User: The target is the UPF0102 protein ISG29_02095 from Actinomycetes, possibly a single domain of it. Where does this 74-residue minibinder sit on it?

Target sequence: MTRSTTQQTHPPAPADPNHRTAVRPTARQALGAYGERVAAAHLVEQGLSVLDRNWHGEAGEIDLVLRDGDALVVCEVKTRSGEVGGEPHEAVTPVKVDRMRALAEEWQVARGLRAPEVRLDLVAVWQSGRGAARLEHVRGLI

Starting binder: PREISPAELERLYEEDPDKFRRVGEMLIERLRERGEEIDFDPDNLTLPEVYALLYEGSPDLELIAFVHDYLASQ

Folding the sequences together gives this model.
Amino acid sequence: MTRSTTQQTHPPAPADPNHRTAVRPTARQALGAYGERVAAAHLVEQGLSVLDRNWHGEAGEIDLVLRDGDALVVCEVKTRSGEVGGEPHEAVTPVKVDRMRALAEEWQVARGLRAPEVRLDLVAVWQSGRGAARLEHVRGLI
Amino acid sequence: PREISPAELERLYEEDPDKFRRVGEMLIERLRERGEEIDFDPDNLTLPEVYALLYEGSPDLELIAFVHDYLASQ
């Protein structure tokens, strides 16, 4: 018998079948996770180092936390299906920027460090599903 | 086994789309043999979906090795 679980919510064993049902991600979840991996690979090729992925703080989640020399970089990754997209800046509101700043502070407190510079970045990823992804990297959001 | 990068999957699709399709079909067949249910369309797997079969949750070392072996045989 198939059961869908995400973590520790499997039943106690007494009636448990020996079947295993792995919950695979939806197509949308797969697209988002793939975009984050593509973005991270691109940033590493550009010389950044990945410090954390999908870090959760009180103000929300950080997609990527990286180091770029002396700068701590908090990066949002936006992944879209298809080849058409607007400009990356149009998807980032002042409220989102403030949240990213708060999360950068939370991350630094949690790690017990203070980076000399904090930068907020965006990577937009367009993936049609079966071709090379297209990326745009916006360094330093306002 | 070493990590299969997004660039490697993209290159596979670009260089030989039929081979990409066959890899996808082999992955789905292998998972079904293990008793796993797959919610993806096996005839139309995308790059993100293939990557997810290999890595989402935890890396599927058997499938990852299978892909490496297949690519090396080419």

Expert: It covers a target helix carrying A30, Y34 and R37, plus two loops, R24 to T26 and G129 to A132. The binder's third helix sets L47, P48 and Y51 against target Y34, while its first helix contributes P6, E10 and Y13. All structures and outcomes here are computed predictions, untested by experiment.

User: If E37→S/L47→I goes into the binder, is the complex more or less stable?

Expert: More stable, by prediction, so this variant becomes the incumbent, the design to build on. I47 keeps leucine's packing against target Y34, R130 and G131 and its backbone hydrogen bond with G129, and now packs against G129 too. The β-branched shape may suit that glycine-rich loop. Binder loop position 37 only grazes the target before and after. Elsewhere, binder E10 gains hydrogen bonds to target Y34 and Q127, and the binder's P6 backbone bonds to Y34. Neither substitution can take sole credit.

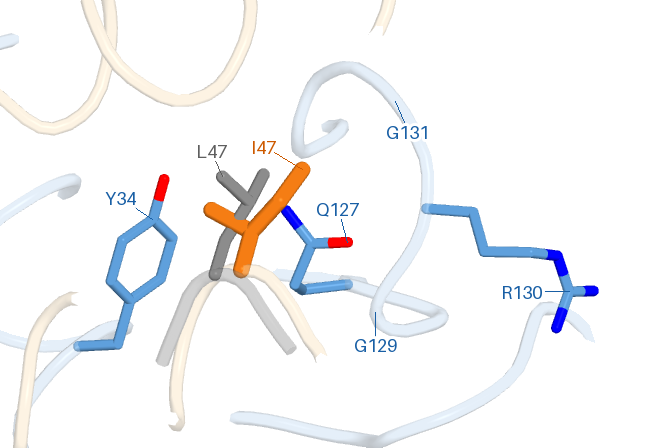
Binder L47→I beside target Y34 and G129 to G131, with the old side chain gray, the new one orange and target residues blue. Only one of the repeated predictions is pictured each time, with dashes for its possible hydrogen bonds; only those that persist from model to model count as bonds in the text.

User: Is binding gained or reduced with A52→Y?

Expert: Gained, in the model, and Y52 is carried forward. Alanine in the third helix touches only target A30, whereas tyrosine also reaches P25. The pose shifts: binder I38 and D39 settle against target P25 and T26, D39 forms a backbone hydrogen bond with P25, and binder E56 leaves that proline. The ring probably fills space between the target's helix and loop.

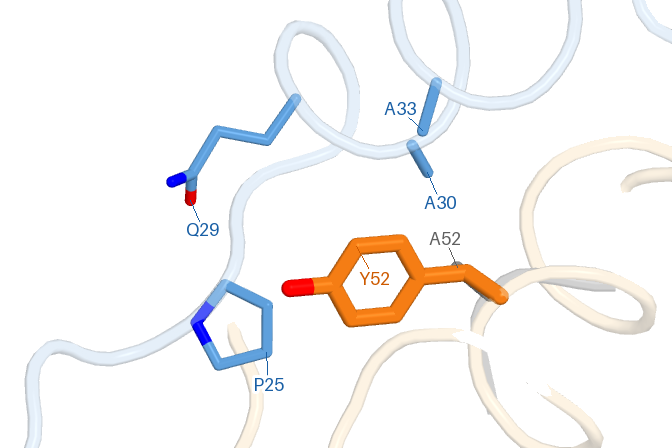
Binder A52→Y with target P25, Q29, A30 and A33.

User: Would N44→V/T46→K/Y52→F tighten or loosen the grip on the target?

Expert: Loosen it greatly, the prediction says, so the incumbent stays. No reliable binding arrangement emerges, leaving only the old contacts to reason from. Valine lacks the amide with which binder N44 bonds to target R130, lysine brings positive charge near that arginine, and phenylalanine drops the hydroxyl of binder Y52. Their effects cannot be separated here.

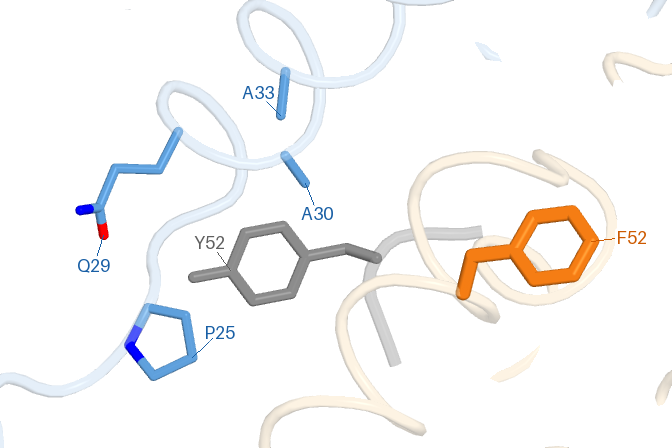
Binder Y52→F, overlaid on the incumbent's pose, with target P25, Q29, A30 and A33.

User: How does the P6→V variant stack up against the incumbent on binding?

Expert: Far behind it, as modelled, so P6 stays. At the start of the first helix, valine still lies against target Y34, R37 and V38, but the backbone hydrogen bond to Y34 disappears. Binder E10 also loses target G131, though Y52 picks up target Q29. Proline's rigid ring may hold the backbone where that bond can form.

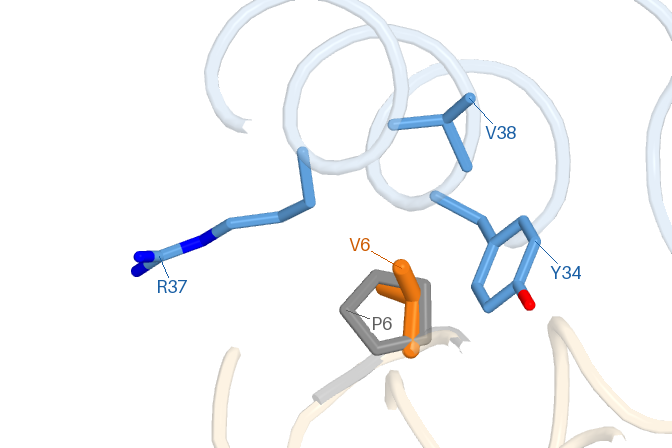
Binder P6→V with target Y34, R37 and V38, the old binder overlaid on the new pose.

User: Does F40→L/T46→E render the binder less effective?

Expert: Yes, predicted binding is much weaker, and the pair is dropped. In the incumbent's loop, F40 rests on target P25, T26, A27 and A30, and T46 on target G129. The variant cannot be placed with confidence. Leucine may cover less surface than the ring, or glutamate may sit poorly against the target's backbone.

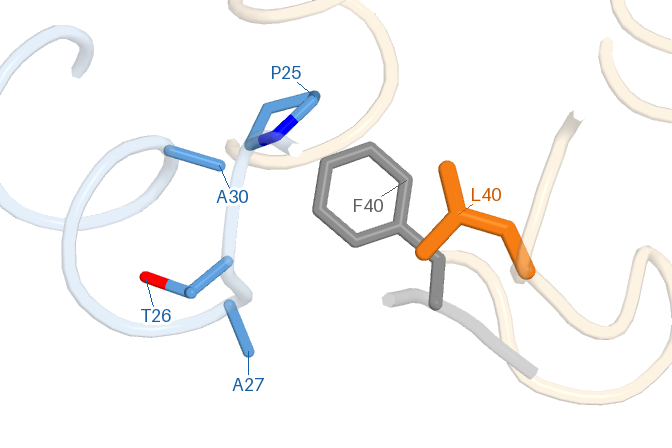
Binder F40→L, overlaid on the incumbent's pose, with target P25, T26, A27 and A30.

User: With E3→R/E10→P/E49→Q, is the complex more or less stable?

Expert: Less stable, by prediction, so none is kept. Binder R3 puts a positive charge near target R37. P10 still touches target G131 and A132 but loses glutamate's hydrogen bonds to Y34, Q127 and the A133 backbone, and proline may also distort the first helix. Binder position 49 stays marginal, making the other two substitutions likelier causes.

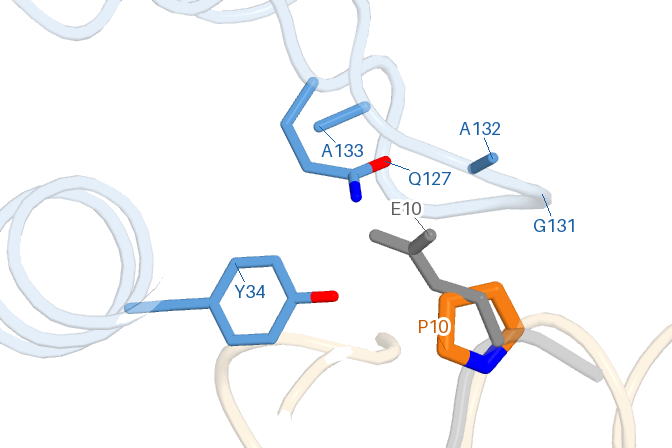
Binder E10→P with target Y34, Q127 and G131 to A133.

User: Is binding gained or reduced with T46→A/Y52→F?

Expert: Gained, as computed, making this the incumbent. A46 keeps threonine's contact with target G129. F52 lies against target Q29 and A33 as well as P25 and A30, although binder F40 loses target A30 and binder P48 loses target G129. The wider ring contact may help, but so may the smaller loop residue. The result also suggests that F52 alone does not explain the N44→V/T46→K/Y52→F outcome.

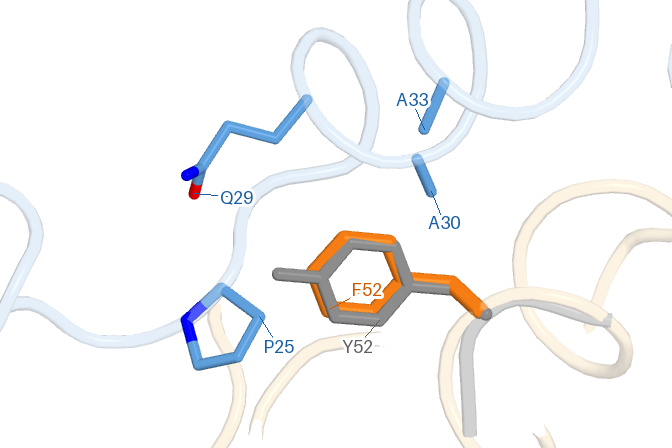
Binder Y52→F with target P25, Q29, A30 and A33.

User: Would P6→F/S37→E tighten or loosen the grip?

Expert: Loosen it sharply, in the model, and the incumbent stands. No dependable pose emerges. Phenylalanine may be too bulky where P6 nestles against the target helix, and glutamate replaces a serine that now hydrogen-bonds to target R24. The earlier valine result casts suspicion on losing proline, without clearing the glutamate.

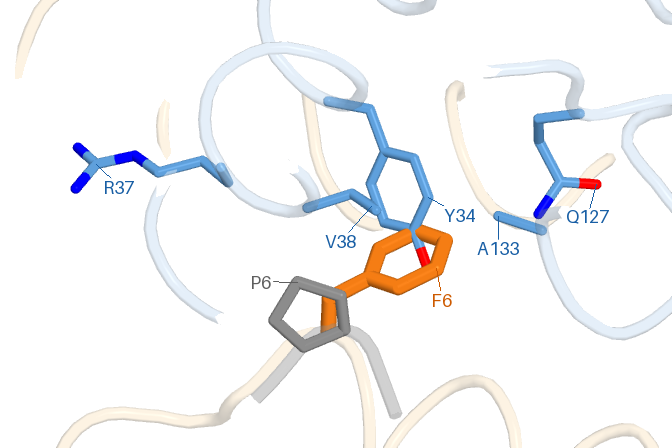
Binder P6→F, overlaid on the incumbent's pose, with target Y34, R37 and V38.

User: How does Y51→W/F52→Y/F66→R stack up against the incumbent?

Expert: Ahead of it in predicted binding, and all three carry forward. W51 retains tyrosine's packing on target Y34 and R37 and adds A33, plausibly because the larger ring spans more of the helix. Y52 touches the same residues as F52, and position 66, in the fourth helix, makes no lasting target contact either way. Binder E3 now packs against target R37 and binder P48 regains target G129, while binder E56 loses a salt bridge to R37. The gain belongs to the set.

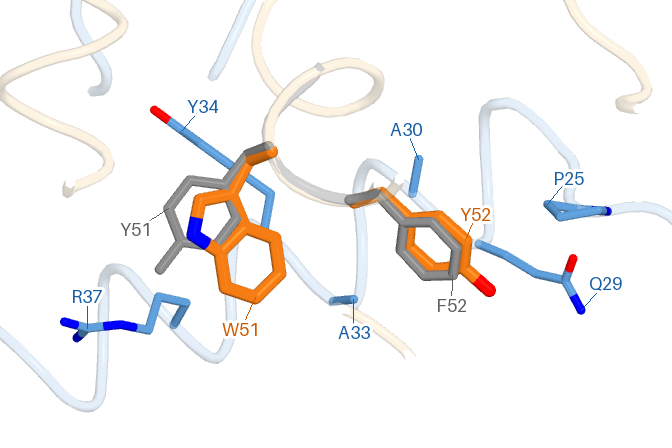
Binder Y51→W/F52→Y with target P25, A30, A33, Y34 and R37, the old binder overlaid on the new pose.

User: Does I38→R/N44→E/E49→T render the binder less effective?

Expert: Yes, far less effective by prediction, so it is set aside. Its placement is uncertain. Arginine replaces a hydrophobic contact with target P25 and might be repelled by neighbouring R24. Glutamate could in principle pair with target R130, but may not reproduce the hydrogen bonds of binder N44. Binder E49 hardly reaches the target, though threonine might unsettle its helix.

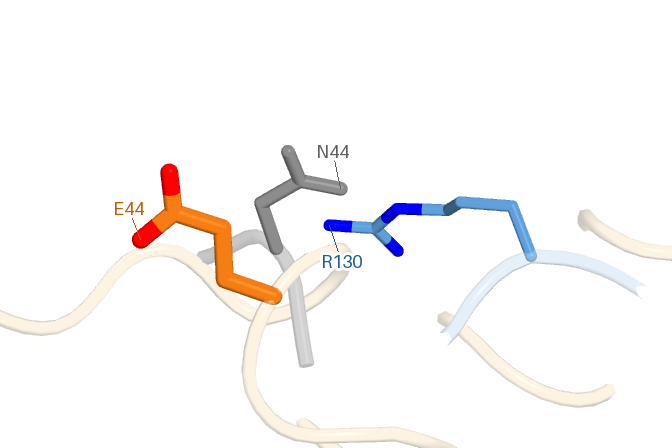
Binder N44→E, overlaid on the incumbent's pose, with target R130.

User: If E10→H/W51→Y goes in, is the complex more or less stable?

Expert: Much less stable, as modelled, and the incumbent holds. Histidine touches target A132 but loses the hydrogen bonds to Y34, Q127 and A133. The backbone bonds from binder P6 to target Y34 and binder I47 to target G129 also vanish. Since Y51 contacts the same residues as tryptophan, losing E10 is the likelier cause.

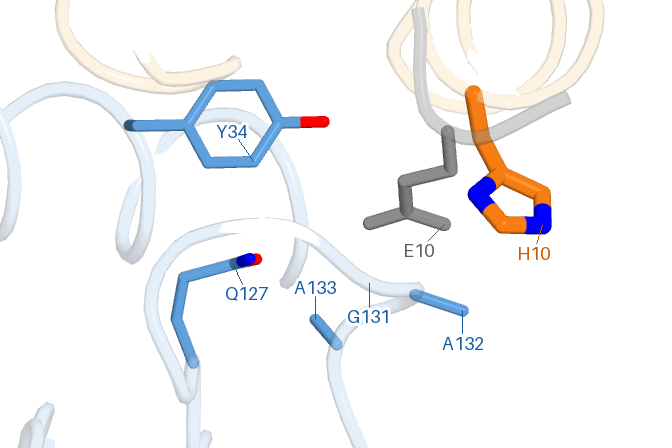
Binder E10→H with target Y34, Q127 and G131 to A133.

User: Is binding gained or reduced with E33→D?

Expert: Neither; predicted binding is about unchanged, and E33 stays. Neither acid at this second-helix position steadily touches the target. Binder N44 loses its backbone bond to target R130 and binder P48 its contact with target G129, without evident cost.

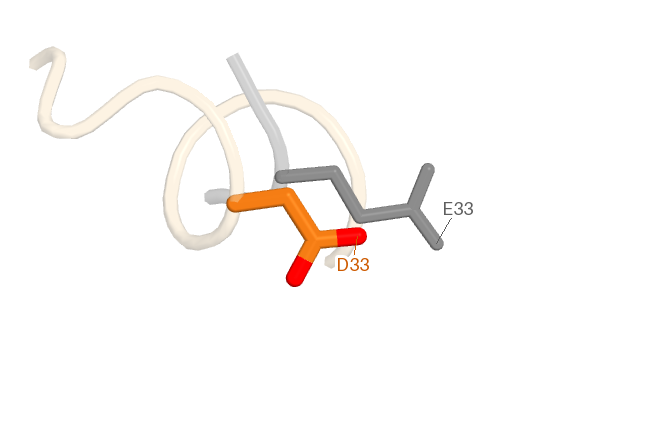
Binder E33→D, with no target residue near enough to draw.

User: Would L45→Q/I47→L tighten or loosen the grip?

Expert: Loosen it greatly, by prediction, so both are discarded. The model finds no trustworthy pose. Binder L45 bonds to target R130 through its backbone, which glutamine could also do, and L47 fits against the target in the starting design. The contacts therefore don't explain so large a drop, though L45 may help shape its loop.

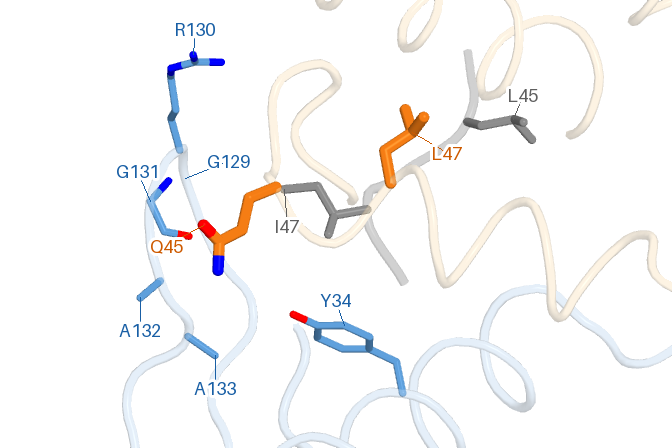
Binder L45→Q/I47→L with target Y34 and G129 to A133.

User: How does W51→F stack up against the incumbent?

Expert: Roughly level in computed binding, so W51 remains. Phenylalanine keeps target Y34 and R37 but gives up A33, and binder E3 stops packing against R37. An aromatic ring over Y34 and R37 seems to matter more than tryptophan's extra reach.

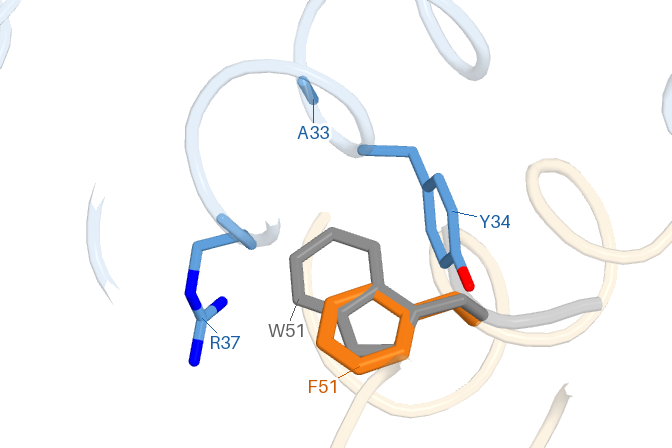
Binder W51→F with target A33, Y34 and R37.

User: Does E3→Q/Y13→R/P48→D render the binder less effective?

Expert: Yes, it is expected to bind far worse and is not kept. With no reliable pose, the causes are inferred. Glutamine cannot keep E3's salt bridge to target R37, and arginine puts like charge where Y13 rests on target R130. Aspartate would bring a charge into the largely nonpolar contact that P48 makes with target L31 and Y34.

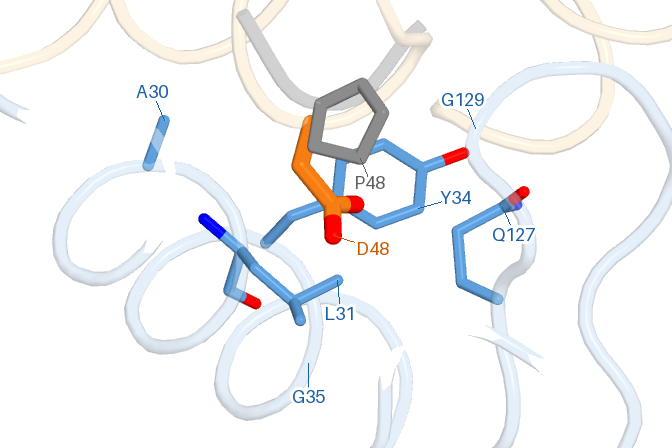
Binder P48→D, overlaid on the incumbent's pose, with target L31, Y34, Q127 and G129.

User: With E10→R/G35→P/F40→Y, is the complex more or less stable?

Expert: Far less stable in the prediction, leaving the incumbent in place. The binder finds no convincing position. Arginine cannot accept hydrogen bonds as E10 does, consistent with the losses seen in the proline and histidine variants. Binder G35 has no steady target contact, but proline could strain its loop, and the Y40 hydroxyl could crowd target P25 to A27.

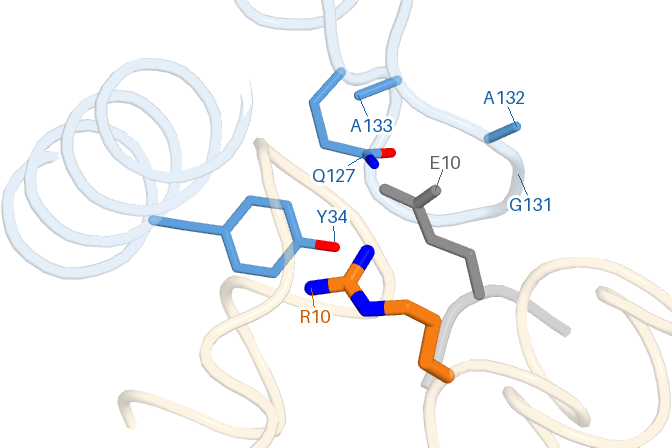
Binder E10→R, overlaid on the incumbent's pose, with target Y34, Q127 and G131 to A133.

User: Which design is best overall, and what does this target want from a binder?

Expert: The best carries E37→S/T46→A/L47→I/Y51→W/A52→Y/F66→R and is predicted to bind far better than the start.

Its sequence: PREISPAELERLYEEDPDKFRRVGEMLIERLRERGESIDFDPDNLAIPEVWYLLYEGSPDLELIARVHDYLASQ

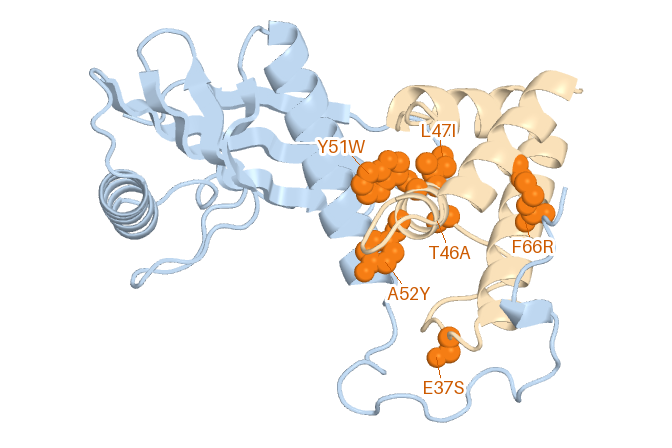
The whole final complex, with the target pale blue, the binder pale orange and side chains that differ from the start as orange spheres.

The predictions favor surrounding target Y34 with binder prolines at 6 and 48, isoleucine at 47 and an aromatic ring at 51, where tryptophan and phenylalanine do about equally well. They favor glutamate at binder position 10, hydrogen-bonding to target Y34, Q127 and A133. Near target P25, they favor tyrosine or phenylalanine over alanine at binder position 52, along with the retained I38 and F40. Beside target G129 and R130, they favor keeping binder N44 and L45, with a small, uncharged residue at 46.

They argue against replacing binder P6. Less certainly, because those substitutions come in groups, they also argue against removing E10, putting charges at 46 or 48, and facing the target's arginines with positive side chains.